# Side-chain substitutions in a minibinder against TsaE

Target, the tRNA threonylcarbamoyladenosine biosynthesis protein TsaE from a Saprospiraceae bacterium: MKITEMLEVSLYMIKTYTICSVAEMHALPARLVEDFPGSTVWLLSGDLGAGKTTLVQGLAQHLHAADLVTSPTFSIVQPYLLPEDRWLYHLDLYRLKSAEEAIEIGIEDYLDSGEWCVVEWPELIEPWWLSGYLRLEIRIKTDGCREVSGQLVTLD

Starting binder, 68 residues: SARREEVAARYRLRRQEYIAWVILQAAGGRLPSPEGVERALNSPEIRRLYAELERLLPKAIDRILARE

In silico complex, binder last:
Amino acid sequence: MKITEMLEVSLYMIKTYTICSVAEMHALPARLVEDFPGSTVWLLSGDLGAGKTTLVQGLAQHLHAADLVTSPTFSIVQPYLLPEDRWLYHLDLYRLKSAEEAIEIGIEDYLDSGEWCVVEWPELIEPWWLSGYLRLEIRIKTDGCREVSGQLVTLD
Amino acid sequence: SARREEVAARYRLRRQEYIAWVILQAAGGRLPSPEGVERALNSPEIRRLYAELERLLPKAIDRILARE
Repeated sequence: MKITEMLEVSLYMIKTYTICSVAEMHALPARLVEDFPGSTVWLLSGDLGAGKTTLVQGLAQHLHAADLVTSPTFSIVQPYLLPEDRWLYHLDLYRLKSAEEAIEIGIEDYLDSGEWCVVEWPELIEPWWLSGYLRLEIRIKTDGCREVSGQLVTLD
Repeated sequence: SARREEVAARYRLRRQEYIAWVILQAAGGRLPSPEGVERALNSPEIRRLYAELERLLPKAIDRILARE
């Protein structure tokens, strides 16, 4: 398939959400779960301060995470315990320098675990992830609201 | 082997999709003209991305096959 054809398909499959408050961002994950059912690997991009971690907090709340314990500010992987002994893994790849580093820390084991995974700053690993995932991007609009785009990515 | 060729083909398709996504984001979510796509594909940024993905491809294939 040519790049131009892929561009057209990508535009067709994107859903967008306008988010103008922290409360709306916290509520967005419930809509995303409904609109993209069955996708538990979320790759989340956006500039610093766009609201990526706020979205993850909303997902954790939607999934009924047991506790939000204060944790070190430079953990690559942040686990949250869910009901029925399930997990939400919040991964932040901002400080990694290469795809090889992500592979060395075992990121594939988290993403293949069957648990919930949200990956901030996914650009190092996104081109290498062959399984299905939800691609999310948060853009800051000129009025200060966010435009969140979501797209289910599969290679079936 | 046939399995290795299958994995390589999946990675190349994934790479094309990812590069298309990068081009779309650089265009602000709007479909670029055919000339705009050609300029993006020839940009230093996209050429470096292609080179990096190609450099790592054999290791990525080896890793997938080793996990099987």

The site spans the target's N-terminal helix (Ile3, Met6, Leu7, Leu11), a largely hydrophobic stretch from Pro127 to Leu130, and an acidic patch including Glu100, Glu108 and Asp112. Binder helix 1 runs along the first two regions, and helix 3 meets the last two. All structures and binding outcomes here are computed, with none measured in the laboratory. Each step alters the baseline, the best binder so far.

## 1. Arg10→Leu

The predicted binding outcome for Arg10→Leu, compared with the starting baseline, is a gain. In helix 1, arginine packs against target Leu130 and hydrogen-bonds to its backbone. Leucine keeps only the packing, suggesting that a nonpolar neighbor suits Leu130 well enough to offset the lost bond. Leu10 is carried forward.

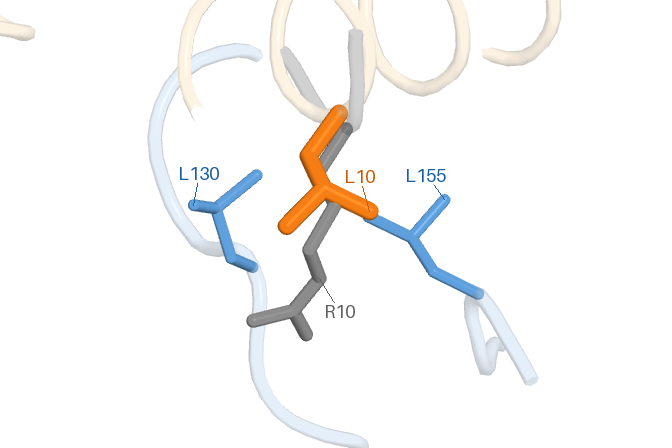
Arg10→Leu beside target Leu130 and Leu155, with the old side chain gray, the new one orange and target residues blue. Dashes in these pictures mark polar contacts in a single prediction; the description keeps to bonds found in a majority of the models.

## 2. Arg63→Val

Predicted affinity is compromised by Arg63→Val. This helix 3 arginine lies against target Ile103, while valine touches both Ile103 and Glu108. Other contacts shift, with binder Leu10 and Tyr11 leaving target Leu130. Removing a positive charge beside the acidic patch may contribute to the loss.

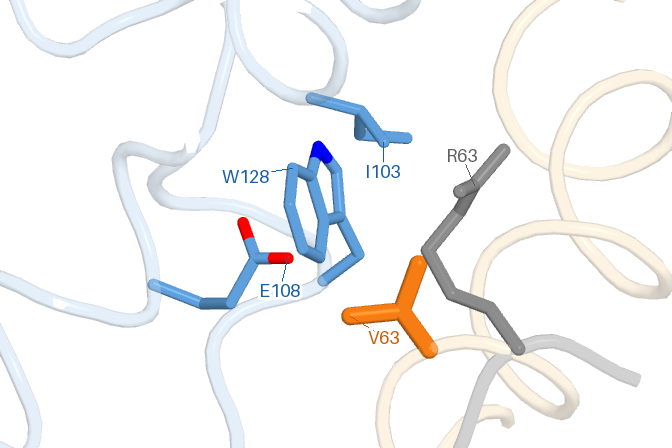
Arg63→Val with target Ile103, Glu108 and Trp128.

## 3. Arg63→Ala

The modelled effect of Arg63→Ala on binding is unfavorable. Alanine gives up the packing on target Ile103 and makes no consistent contact in its place, apparently lacking the reach as well as the charge.

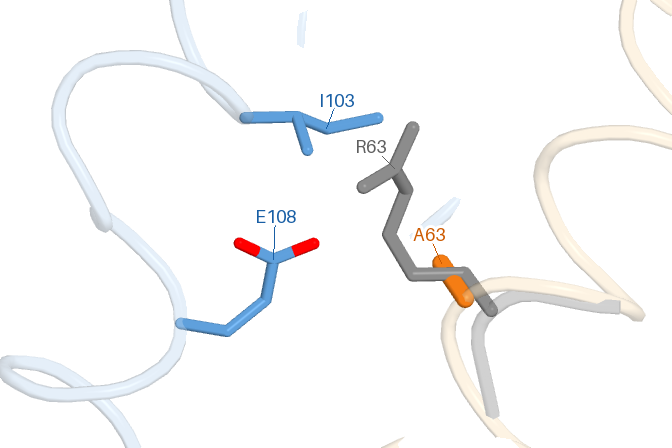
Arg63→Ala with target Ile103 and Glu108.

## 4. Arg63→Phe

Relative to the baseline, Arg63→Phe is predicted to give a much poorer binder. The ring trades target Ile103 for Glu108, Trp128 and Trp129, while binder Leu10, Leu13 and Leu53 each lose a hydrophobic contact. Together, the three replacements suggest that this acidic edge prefers a long, flexible, positive side chain, so Arg63 stays.

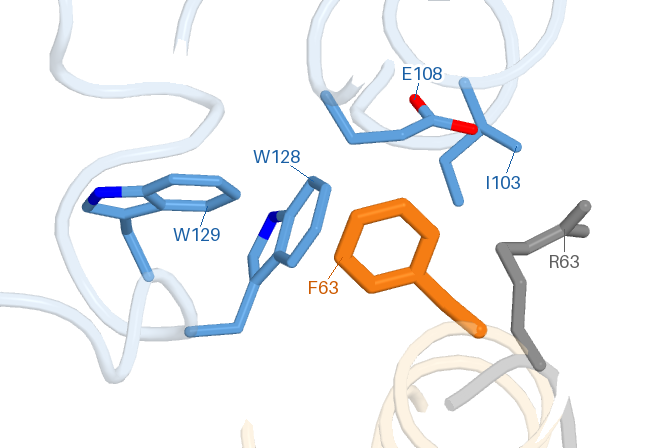
Arg63→Phe with target Ile103, Glu108, Trp128 and Trp129.

## 5. Ala20→Tyr

Between Ala20→Tyr and the baseline, the predicted binding advantage lies heavily with the baseline. Both side chains pack from helix 1 onto target Ile3, Met6 and Leu7, but with tyrosine, binder Leu13, Gln16 and Ile19 lose contacts. The ring probably crowds a spot where a methyl group lets the helices sit close.

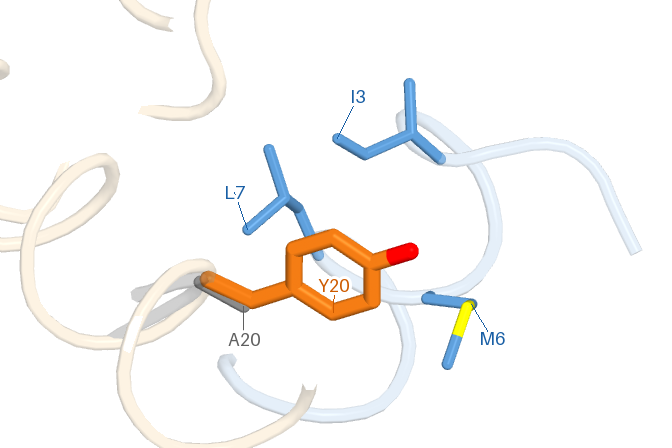
Ala20→Tyr with target Ile3, Met6 and Leu7.

## 6. Arg14→Met

The Arg14→Met variant is expected to bind far more weakly than the baseline. From helix 1, arginine hydrogen-bonds to target Tyr133 and the backbone of Glu126 and Trp129, forms a salt bridge with Glu126, and packs against Pro127, Leu130 and Leu155. Methionine is flexible but cannot supply those polar interactions, and the binder has no reliable modelled placement.

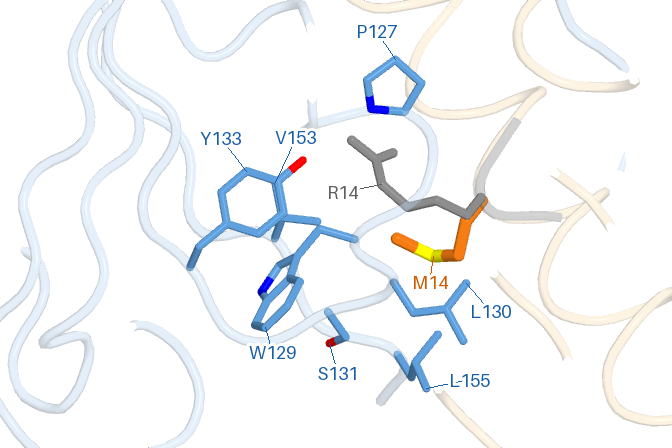
Arg14→Met among target residues including Pro127, Trp129, Leu130 and Tyr133.

## 7. Arg14→Leu

For Arg14→Leu, the computed binding outcome is a large loss. The binding arrangement is again too uncertain to yield new contacts. Both nonpolar results suggest that arginine's hydrogen bonds and charge anchor the binder, despite the like charge of target Arg135 nearby.

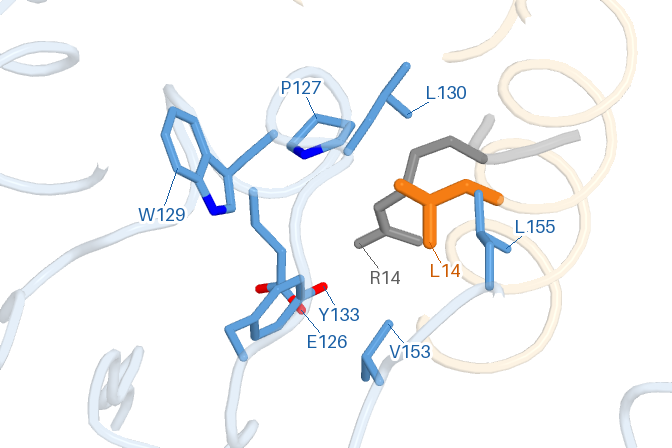
Arg14→Leu among target residues including Glu126, Trp129, Leu130 and Tyr133.

## 8. Leu53→Val

Predicted affinity is severely compromised by Leu53→Val. In helix 3, leucine covers target Pro127 and Trp128, whereas the shorter valine reaches only Pro127. The salt bridge from binder Arg14 to target Glu126 also disappears. Leucine's extra length likely helps seat the binder on this hydrophobic surface.

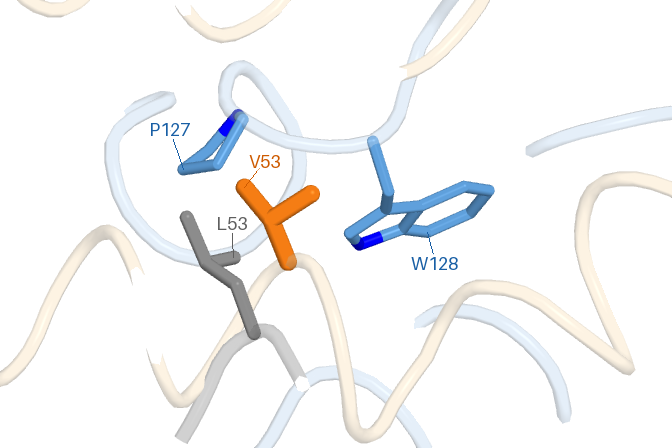
Leu53→Val with target Pro127 and Trp128.

## 9. Tyr18→Arg

Tyr18→Arg has an unfavorable predicted effect on binding. The helix 1 tyrosine rests on target Glu126 and Pro127, but arginine only grazes these and nearby Glu123 and Arg135. Binder Leu10 and Tyr11 also lose packing. Even with glutamates close by, a positive charge seems a poor exchange for the ring.

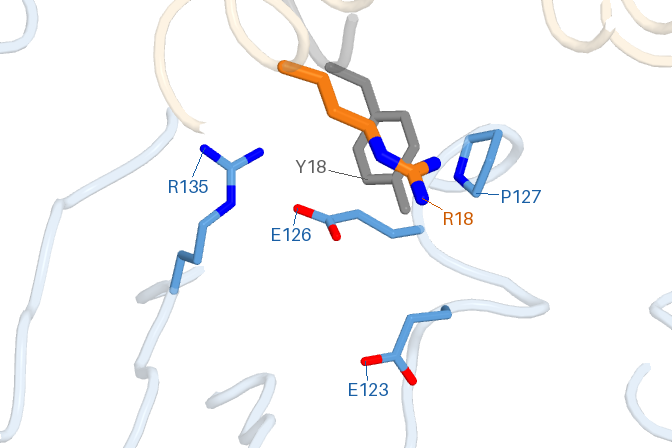
Tyr18→Arg with target Glu123, Glu126, Pro127 and Arg135.

## 10. Gly29→Ala

Gly29→Ala makes the design a poorer predicted binder than the baseline. In the loop after helix 1, glycine skims target Leu11 and Arg139, and alanine skims only Leu11. Binder Gln25 gains a hydrogen bond to target Arg139, while binder Trp21 leaves target Glu137. These changes do not clearly explain the loss, though the loop may need glycine's backbone freedom.

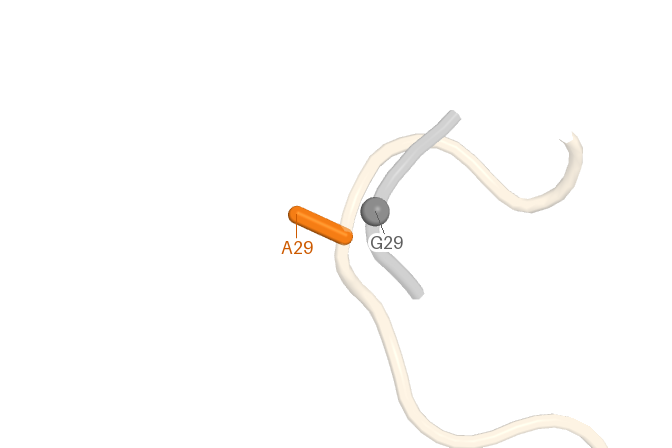
Gly29→Ala, with no target residue close enough to be drawn.

## 11. Leu24→Trp

Against Leu24→Trp, the baseline holds a large advantage in modelled binding. Tryptophan keeps this helix 1 leucine's contacts with target Leu7 and Leu11 and adds Ile14. However, binder Leu10, Arg14 and Trp21 each lose a packing contact, suggesting that the bulky indole displaces the rest of the helix.

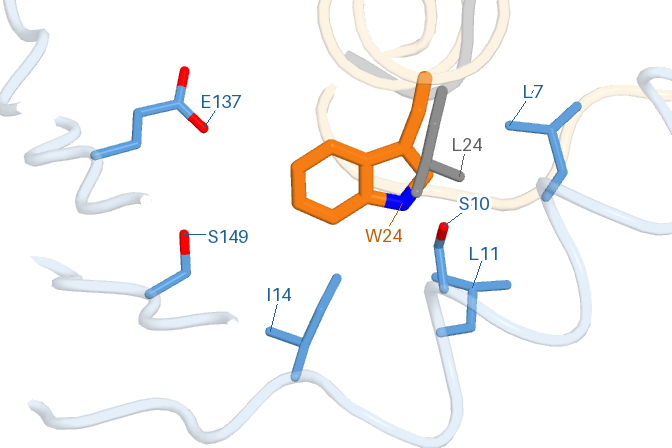
Leu24→Trp among target residues including Leu7, Leu11 and Ile14.

## 12. Tyr18→Leu

Built from the baseline, the Tyr18→Leu variant is by far the weaker predicted binder. Tyrosine's ring lies on target Glu126 and Pro127, while with leucine the complex cannot be modelled with confidence. Hydrophobicity alone appears insufficient here, perhaps because a branched chain cannot match a flat face.

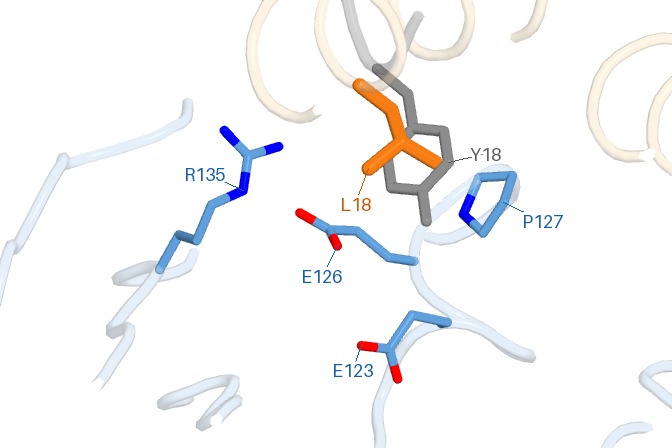
Tyr18→Leu with target Glu123, Glu126, Pro127 and Arg135.

## 13. Ile64→Tyr

With the baseline as the comparison, Ile64→Tyr brings a predicted gain in binding. The helix 3 isoleucine scarcely reaches target Leu130, whereas tyrosine packs against it, plausibly covering more of this hydrophobic residue. Binder Lys59 also gains a salt bridge to target Glu104, although binder Trp21 loses contact with target Glu137. Tyr64 joins Leu10 in the baseline.

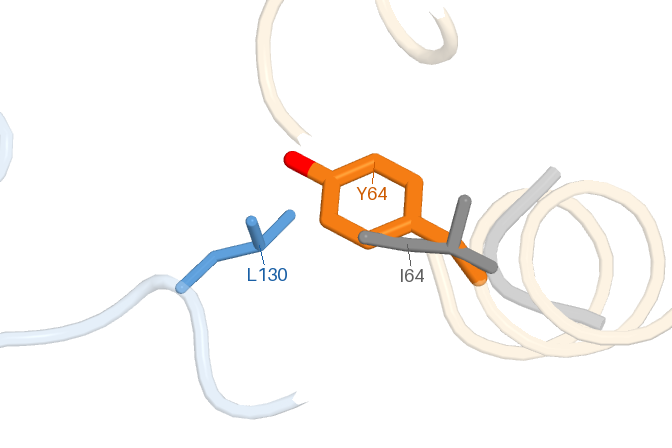
Ile64→Tyr with target Leu130.

## 14. Tyr18→Phe

Computed affinity declines with Tyr18→Phe. The ring still packs on target Glu126 and Pro127, but binder Gln16 loses its hydrogen bond to the target Met1 backbone, and binder Lys59 its salt bridge to target Glu104. The local contacts do not explain the decline. Tyrosine outperforms all three replacements, so both ring and hydroxyl may matter.

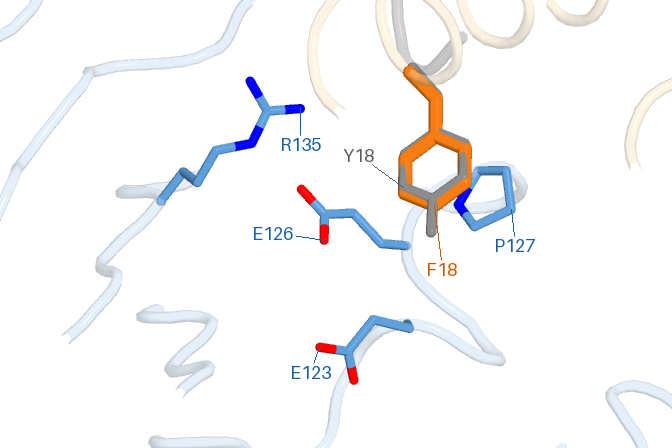
Tyr18→Phe with target Glu123, Glu126, Pro127 and Arg135.

## 15. Leu31→Arg

The predicted effect of Leu31→Arg on binding is essentially null. This loop leucine packs on target Leu7 and Glu8, while arginine forms a salt bridge with Glu8 and packs on Leu11. The new charge pair may roughly balance the lost contact with Leu7. The baseline keeps Leu31.

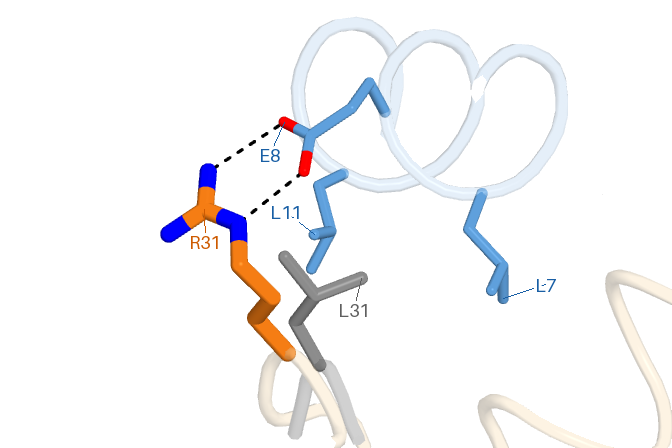
Leu31→Arg with target Leu7, Glu8 and Leu11.

## 16. Leu31→Trp

Relative to the baseline, Leu31→Trp yields a poorer predicted binder. Tryptophan retains target Leu7 but loses Glu8. Binder Gln16 also loses its hydrogen bond to target Met1, but that happens with Arg31 too, so it is unlikely to be the whole cause. The position may suit flexible side chains that can reach Glu8 better than a rigid ring.

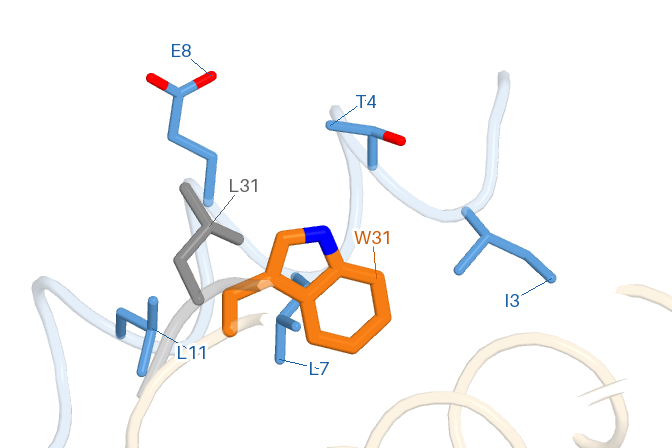
Leu31→Trp among target residues including Leu7, Glu8 and Leu11.

## The final design and what the target favors

The best design overall carries Arg10→Leu + Ile64→Tyr. It has a confidently modelled interface and is predicted to bind far better than the starting binder.

Final sequence: SARREEVAALYRLRRQEYIAWVILQAAGGRLPSPEGVERALNSPEIRRLYAELERLLPKAIDRYLARE

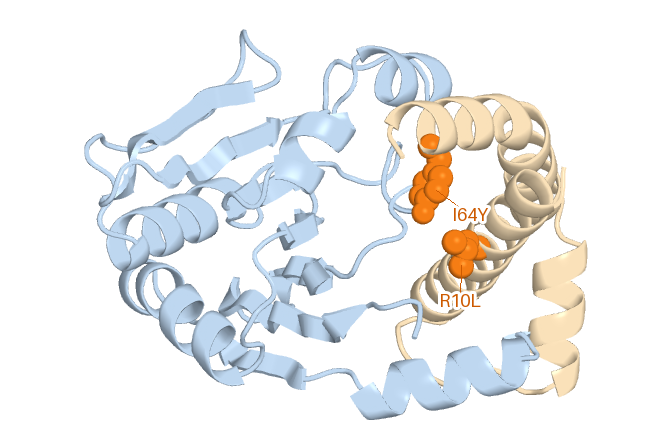
The final complex, with the target pale blue, the binder pale orange and the substituted side chains Leu10 and Tyr64 as orange spheres.

The predictions favor hydrophobic cover for target Leu130, supplied by leucine at binder position 10 and tyrosine at 64. Around target Glu126 to Tyr133, they favor a hydrogen-bonding arginine at binder position 14, tyrosine at 18, and a leucine at 53 long enough to reach target Trp128. Nonpolar replacements at 14, leucine at 18 and valine at 53 all bring large predicted losses.

Against the target's N-terminal helix, modest side chains fare best, with alanine at binder position 20 and leucine at 24. In the adjoining binder loop, the predictions favor glycine at 29 and accept either leucine or arginine at 31. The target's acidic patch favors arginine at binder position 63, which in the final model pairs with target Glu108 and hydrogen-bonds to the target Ile103 backbone. Large aromatic rings are best avoided at binder positions 20, 24, 31 and 63, where those tried all coincide with lost contacts elsewhere and weaker predicted binding.